Researcher: An aspartate lies in the middle of this site, on a helix of a putative sigma factor from Clostridiaceae, with a methionine one turn before it and a leucine one turn after. The binder is a helical minibinder of 66 residues.

The target sequence is: MKDYVKVQMMLDSYILWINDVKNLELEIELLKNDYDVKAVKFQERTGKTNKISIEVEDRLINKESKIEEYQNQRKINEINIAKIDNAVQILSEFEKEVIKLKYLISPTLSWKGIAYKLRAGTSTCRQAKIRAINKMIPLLCR

The starting binder is: SLKMAFATAGRTIKNLADENDDGERIAKDAQKDFIKVIAGGLKAKDIRVFLKKFFRKAIEYLEKNN

Predicted structure:
């Protein structure tokens, strides 16, 4: 797959990575505040101390493993977001605005909307996108 | 993740529709299939079949025009 297409797909994913970070933070918060483990610890009736400790430990280990998985996924998303933010910094101001409006904000704009906002032709805006993506390749496709 | 790739495809469809007549044609065909996968309950098998077909066509178009 050509590097140009790879960068364009990364740009298409930017907003989704932003949203996934937010969702992962919420999932981690839910797991950290799961009171069912605390209630089970106090509700053990016929279990001996060793049996209760094993069951609680198993549930805590499973939650900690899932929390770690979500934290790792969040870090990967944050790295990808940061890579795009860093690559955007090397663009001209016009190129930055075109990339931002086409890919990075929510909602994104059509080429007609971008052209109107930036007071330029649609062809000029599309050419700026092409130049921008080509400039970003060395930074995003190592 | 599979659902993340499916969401990315949705954004690529929108961007293809905004390119030119050839991109719009690819986007219209893909949009029909995209909607069918959603209506079918986002089954993993249906998503994989859709993504394989869609990204093959989209990559060919983008490489030809860029």
């Amino acid at each position: 797959m050509k590097d140009y297409v790879k960068v364009q797909m990364m740009l298409d994913s930017y907003i989704l990575w932003i949203n996934d970070v937010k969702n992962l933070e919420l999932e981690i918060e839910l797991l950290k505040n799961d009171y069912d483990v605390k209630a089970v610890k106090f509700q053990e009736r016929t279990g001996k101390t060793n049996k209760i400790s094993i069951e609680v430990e198993d549930r805590l280990i499973n939650k900690e493993s899932k929390i770690e998985e979500y934290q790792n996924q969040r870090k990967i998303n944050e790295i990808n977001i940061a890579k795009i933010d860093n690559a955007v910094q090397i663009l001209s101001e016009f190129e930055k605005e075109v990339i931002k409006l086409k890919y990075l904000i929510s909602p994104t704009l059509s080429w007609k909307g971008i052209a109107y906002k930036l007071r330029a032709g649609t062809s000029t805006c599309r050419q700026a996108k092409i130049r921008a993506i080509n400039k970003m390749i060395p930074l995003l496709c190592r | 993740s599979l659902k993340m790739a499916f969401a990315t495809a949705g954004r690529t469809i929108k961007n293809l529709a905004d390119e030119n007549d050839d991109g719009e044609r690819i986007a219209k065909d893909a949009q029909k299939d995209f909607i069918k996968v959603i209506a079918g309950g986002l089954k993993a098998k249906d998503i994989r079949v859709f993504l394989k077909k869609f990204f093959r066509k989209a990559i060919e178009y983008l490489e030809k025009n860029n």

How do they fit together?

Modeller: Every structure and outcome here is computed, with a predicted interface score, rather than an experiment, deciding each comparison. That aspartate is target Asp12. The binder's first helix runs past it, from target Leu16 at one end to Lys102 and Trp111 at the other. The binder's third helix lies against the target's N-terminal stretch, from Met1 to Met9.

Researcher: The first round is I59V, in the third helix. What happens?

Modeller: Predicted affinity is about the same. Binder Ile59 rests against target Met1 and Met9, while the smaller valine meets Val5 instead, so one hydrophobic contact may substitute for another. The starting sequence remains the working design, which each mutation is made from and compared with.

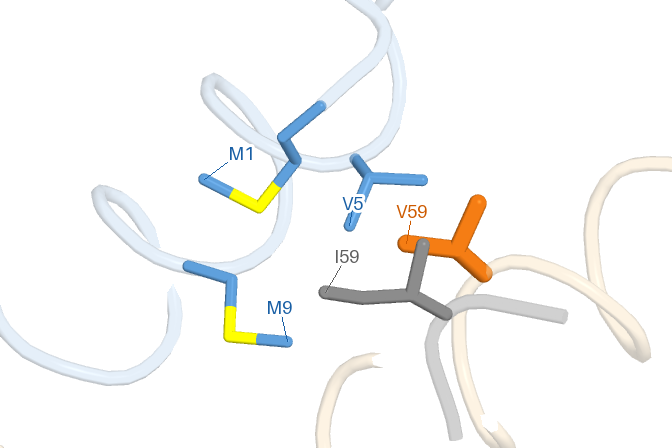
I59V beside target Met1, Val5 and Met9, with the old side chain gray, the new one orange and target residues blue. The close-ups each come from a single predicted structure, whose polar contacts are dashed; the description keeps to bonds found in a majority of the models.

Researcher: And E63L, a turn further along?

Modeller: The score hardly moves. Binder Glu63 lies against target Lys2, whereas leucine finds no lasting partner, which suggests that this contact contributes little. The mutation is not kept.

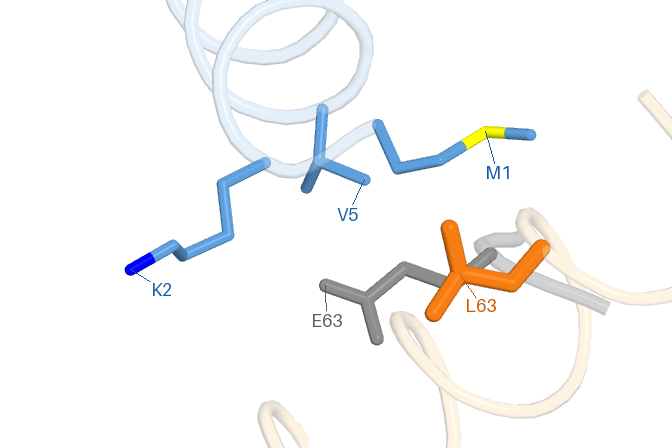
E63L near target Met1, Lys2 and Val5.

Researcher: What about D18T, F55D and E63K together?

Modeller: They are predicted to destabilize the complex severely. In the working design, Asp18 in the first helix forms a salt bridge with target Lys102, sits against Ser110 and Trp111, and hydrogen bonds to the Trp111 backbone. Binder Phe55, in the third helix, covers target Met9. The variant cannot be placed reliably, and the blame cannot be divided among its mutations.

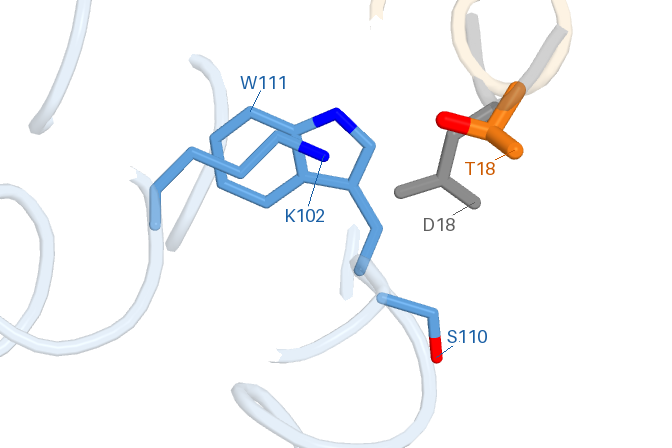
D18T with target Lys102, Ser110 and Trp111.

Researcher: Suppose the combination is T12R, D18V and E63M.

Modeller: That is far inferior by the score, with no dependable binding geometry. Binder Thr12 normally hydrogen bonds to target Asp12, and arginine is much longer. Valine at 18 has no charge to offer target Lys102. Either could matter, but this round isolates neither.

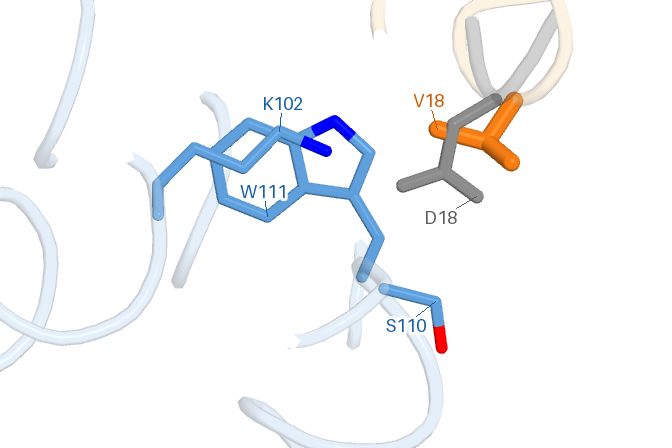
D18V, with the variant laid onto the earlier design's pose, beside target Lys102, Ser110 and Trp111.

Researcher: How does E63P fare?

Modeller: It is expected to leave affinity essentially unchanged. Proline makes no persistent target contact, and binder Asn66 stops leaning on target Tyr4. Proline usually disrupts a helix, but perhaps costs little so near the chain's end. Glu63 stays.

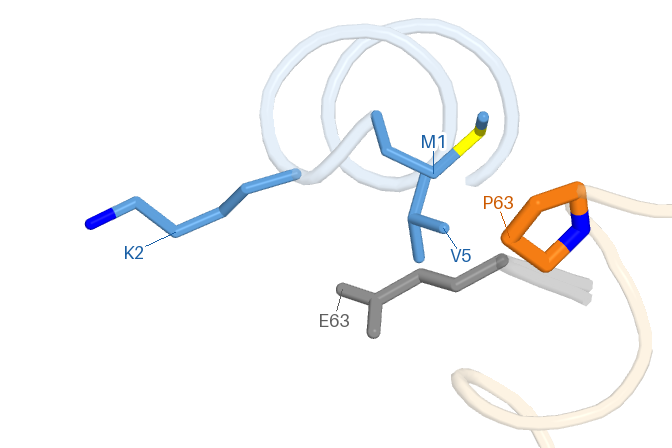
E63P near target Met1, Lys2 and Val5.

Researcher: And D18F alone?

Modeller: A large loss of affinity is predicted, and the binder's position becomes uncertain. Phenylalanine can neither pair with target Lys102 nor accept a hydrogen bond from the Trp111 backbone. Losing binder Asp18 may therefore be enough to account for both earlier triple mutants.

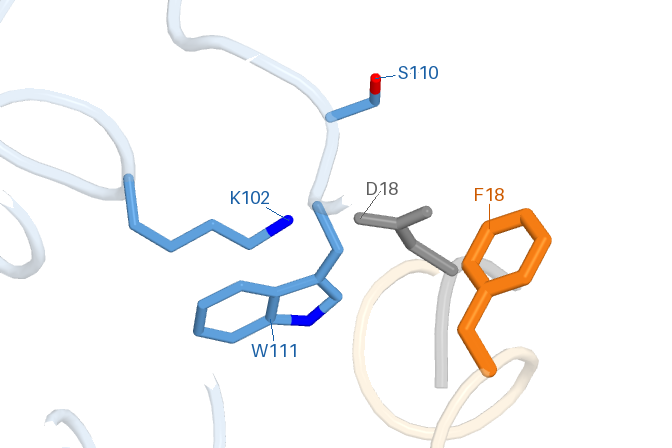
D18F with target Lys102, Ser110 and Trp111.

Researcher: The next round combines E19G, I59V and E63D.

Modeller: The set is expected to reduce affinity sharply, and no trustworthy arrangement emerges. Since I59V and other replacements at 63 are tolerated singly, suspicion falls on E19G. Glycine removes binder Glu19's salt bridge to target Lys129 and may loosen the first helix, though that is an inference.

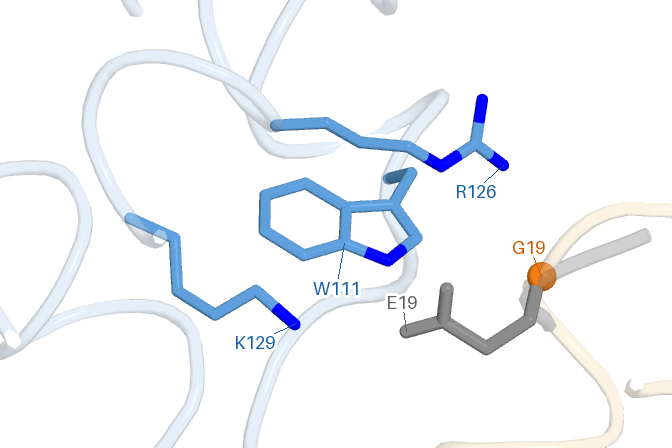
E19G near target Trp111, Arg126 and Lys129.

Researcher: What does R11V do, in the middle of the first helix?

Modeller: It is expected to enhance affinity greatly, and it enters the working design. Binder Arg11 lies along target Ile15 and Leu16 and hydrogen bonds to the backbones of Asp12 and Tyr103. Valine simply nestles against Asp12 and Leu16. Meanwhile binder Lys14 gains a hydrogen bond to target Thr108, and Glu19 loses its bridge to target Lys129. A compact hydrophobic group probably fits here without the cost of burying a long, charged side chain.

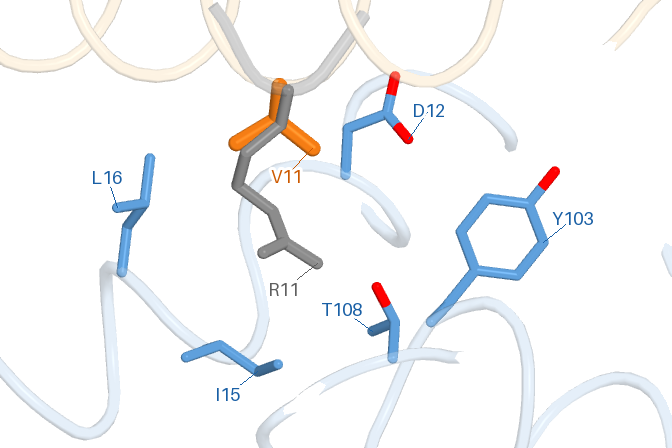
R11V among target Asp12, Ile15, Leu16, Tyr103 and Thr108.

Researcher: From there, what about E19K?

Modeller: By the score it is far inferior. Binder Glu19 now hydrogen bonds to target Trp111, while the lysine variant has no reliable placement. With target Arg126 and Lys129 nearby, reversing the charge plausibly introduces repulsion.

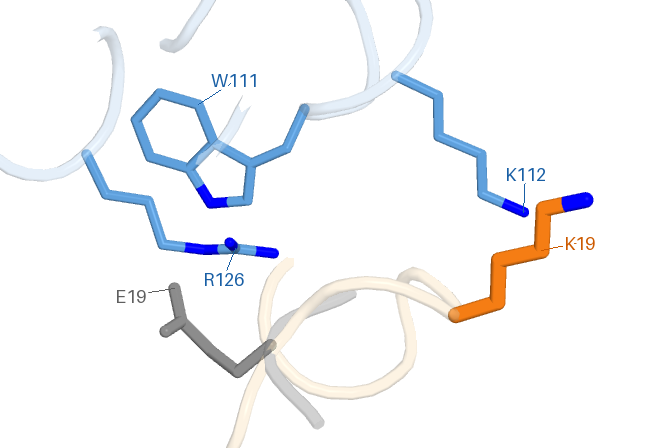
E19K, with the variant laid onto the earlier design's pose, near target Trp111, Lys112 and Arg126.

Researcher: Take T8F, K14H and L62W as a group.

Modeller: Strong destabilization is predicted. Binder Phe8 spreads over target Met9, Asp12, Ser13 and Leu16 but gives up threonine's hydrogen bond to Ser13. His14 only grazes target Thr108, and Trp62 meets target Val5 and Met9 where leucine meets Val5 and Gln8. Binder Thr12 and Glu19 also lose their hydrogen bonds. Added bulk may displace the polar contacts, although no single mutation can be blamed.

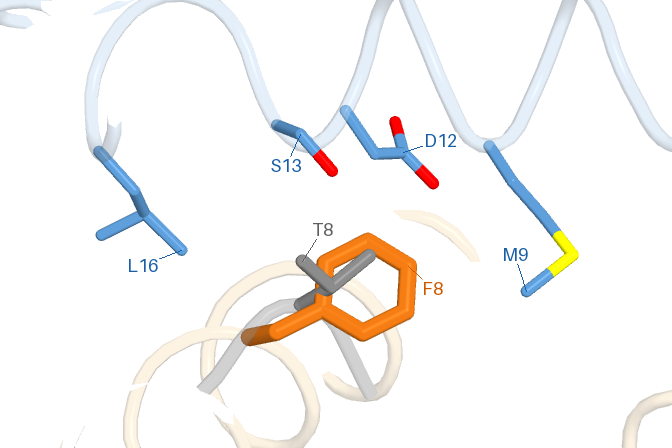
T8F against target Met9, Asp12, Ser13 and Leu16.

Researcher: And T8R by itself?

Modeller: This is superior by the score and is carried forward. Arginine trades the hydrogen bond to target Ser13 for contact with Leu16. Further off, binder Asp18 gains a backbone hydrogen bond to target Arg126, Glu19 leaves target Trp111 for a salt bridge with Arg126, and Ile59 reaches target Met1. The benefit may come from this wider adjustment as much as from the arginine's own contact.

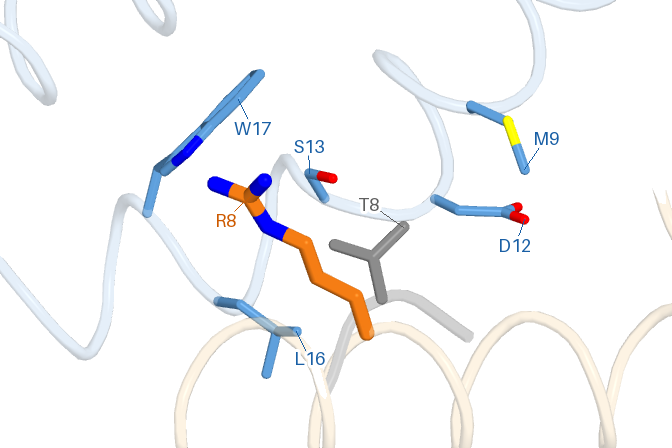
T8R with target Met9, Asp12, Ser13, Leu16 and Trp17.

Researcher: What comes of T12K?

Modeller: It is predicted to reduce affinity substantially. Lysine replaces threonine's hydrogen bond to target Asp12 with a salt bridge, and binder Glu19 gains one with target Lys129, while Glu63 slips off target Met1 and Val5. These contacts do not readily explain so large a loss. Perhaps lysine is too long, or too costly to strip of water, for this central position.

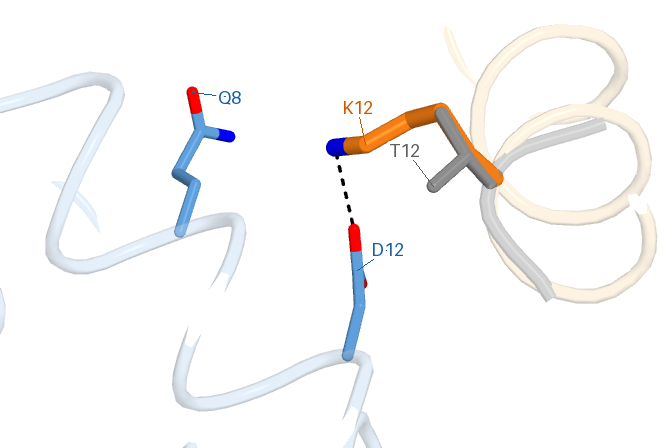
T12K beside target Gln8 and Asp12.

Researcher: How about I59M?

Modeller: The variant is inferior by the score. Methionine touches target Val5 instead of Met1 and Met9, and binder Glu63 also loses Met1. Valine makes a similar switch without penalty in the first round, so the switch alone is a poor explanation. A short, branched side chain may suit this spot better than a flexible one.

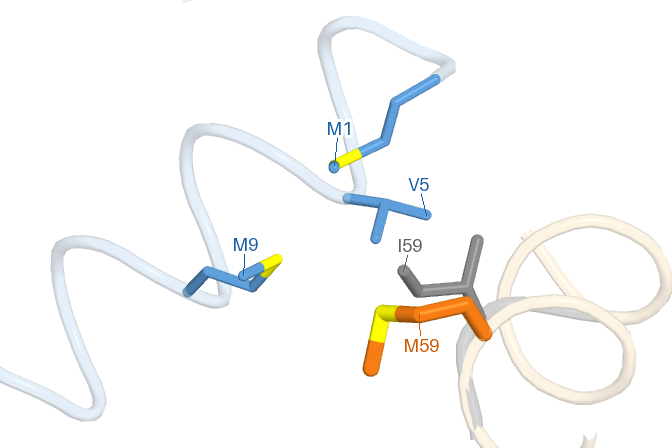
I59M beside target Met1, Val5 and Met9.

Researcher: Now R8T, F54V and I59V together.

Modeller: Together they are predicted to stabilize the complex, and all three pass into the working design. The restored Thr8 hydrogen bonds to target Ser13 and touches Met9, while Val59 keeps target Met1. Position 54 has no consistent target contact before or after. Binder Met4 picks up target Trp17, and Glu19 regains its hydrogen bond to target Trp111, although Asp18 no longer packs against that residue. No one mutation can take the credit, so this does not show that threonine beats arginine at 8.

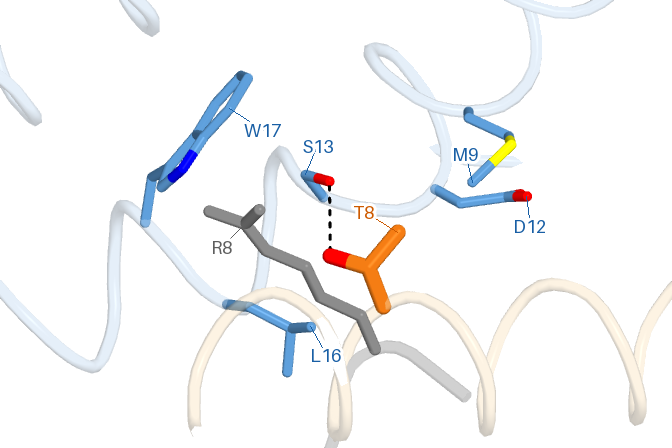
R8T with target Met9, Asp12, Ser13, Leu16 and Trp17.

Researcher: What is the effect of N15S, in the first helix?

Modeller: Expected affinity falls steeply. Binder Asn15 hydrogen bonds to target Asp12, whereas serine only brushes Asp12 and Lys102. Binder Ala7 also loses target Leu16, Lys14 loses Thr108, and Asp18 loses Arg126. Serine seems too short to make a bond that helps seat the whole helix.

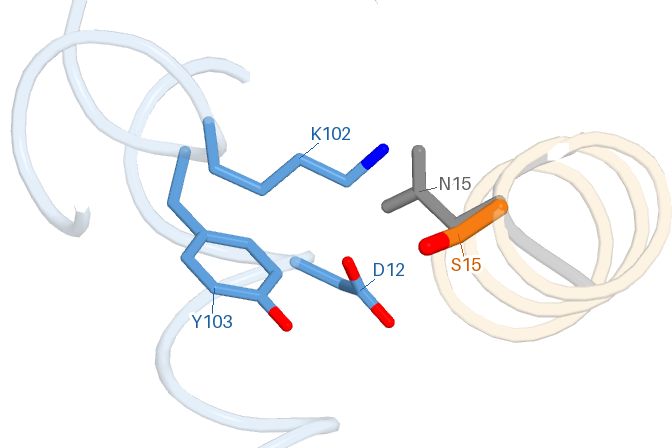
N15S near target Asp12, Lys102 and Tyr103.

Researcher: And M4N, A7T and F55V?

Modeller: They come out far inferior by the score, leaving the binding mode unresolved. Binder Met4 normally lies across target Leu16, Trp17 and Asp20, with Ala7 on Leu16 and Phe55 on Met9. More polar or smaller replacements probably cover this largely hydrophobic surface less well, but their separate effects are unknown.

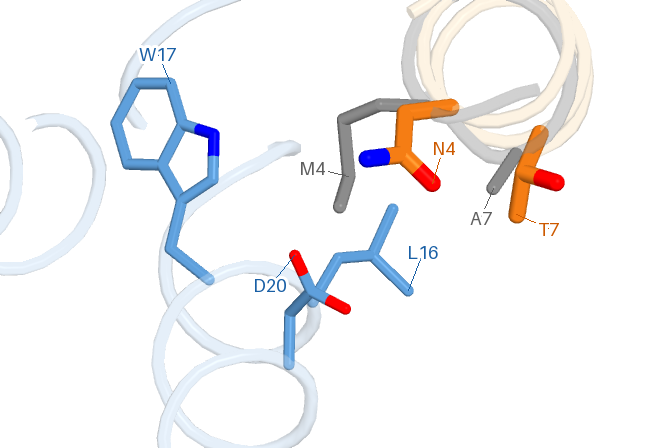
M4N and A7T beside target Leu16, Trp17 and Asp20.

Researcher: What does D18M give?

Modeller: It is predicted to destabilize the complex greatly. Methionine still touches target Ser110, but the salt bridge to Lys102 and the hydrogen bonds with Trp111 and Arg126 disappear. Binder Phe55 also shifts off target Met9. As with threonine, valine and phenylalanine here, the likely problem is the missing carboxylate.

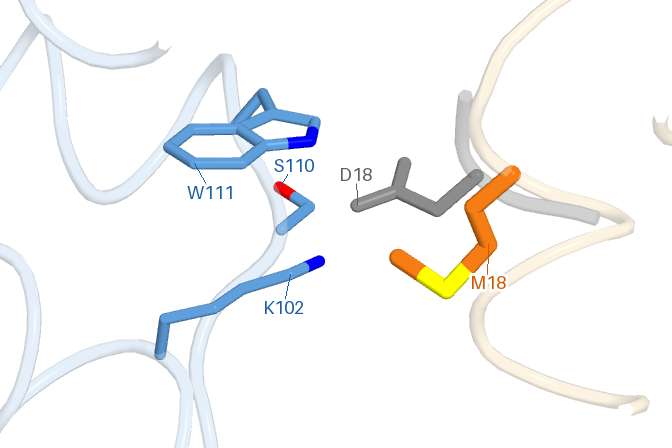
D18M with target Lys102, Ser110 and Trp111.

Researcher: How does T8W compare?

Modeller: It is expected to reduce affinity by a wide margin. Binder Thr8 fits against target Met9 and Ser13, but with tryptophan there is no credible docked structure. Taken with the round containing phenylalanine, this suggests that rigid aromatic bulk fits poorly, whereas arginine can bend aside.

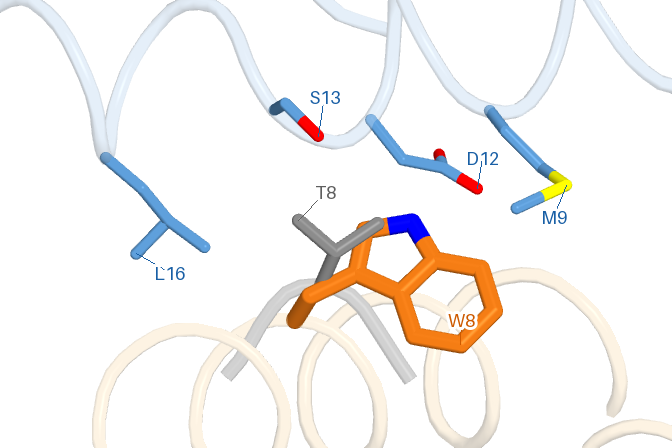
T8W near target Met9, Asp12, Ser13 and Leu16.

Researcher: And N15Y, E19W and F55E in one round?

Modeller: The score puts this variant far below the working design, and its placement is uncertain. It removes binder Asn15's amide from target Asp12 and Glu19's carboxylate from target Trp111 and Arg126, and it puts a charge where Phe55 covers target Met9. Any of these could contribute.

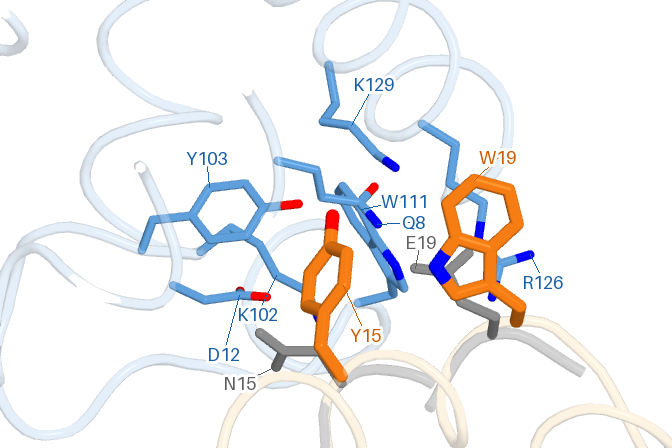
N15Y and E19W, with the variant laid onto the earlier design's pose, among target Gln8, Asp12, Lys102, Tyr103, Trp111, Arg126 and Lys129.

Researcher: Which design is best overall?

Modeller: The working design from round fourteen, which is far superior to the start by the score and has a confidently predicted interface. It carries R11V, F54V and I59V, with position 8 back at threonine.

Its sequence is: SLKMAFATAGVTIKNLADENDDGERIAKDAQKDFIKVIAGGLKAKDIRVFLKKVFRKAVEYLEKNN

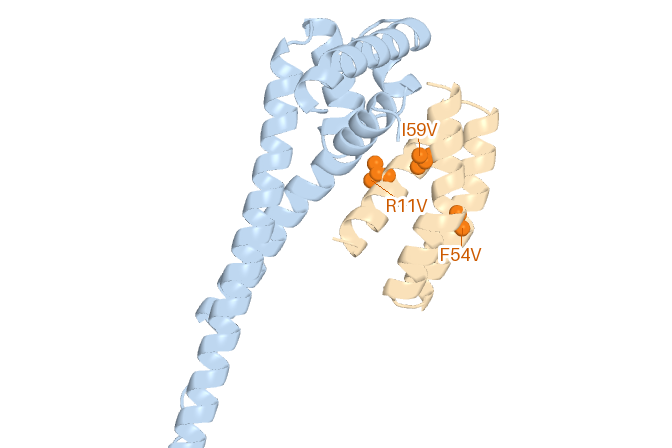
The whole final complex, with the target pale blue, the binder pale orange and the side chains that differ from the start as orange spheres.

Researcher: So what does this target want from a binder?

Modeller: The predictions favor a first helix with closely fitted polar contacts. That means aspartate at binder position 18, for target Lys102 and the Trp111 backbone, and glutamate at 19, near Trp111 and Arg126. Target Asp12 is best served by the neutral hydrogen bond donors Thr12 and Asn15 of the binder. At 11, a compact valine against target Leu16 is strongly preferred to arginine, while 8 accepts threonine or arginine.

Hydrophobic cover from binder Met4, Ala7 and Phe55 also looks worth keeping, though that evidence comes only from combined mutations. Position 59 suits isoleucine or valine, and 63 appears tolerant. The predictions argue against uncharged replacements at 18, lysine at 12 or 19, a shortened side chain at 15, aromatic bulk at 8 and methionine at 59.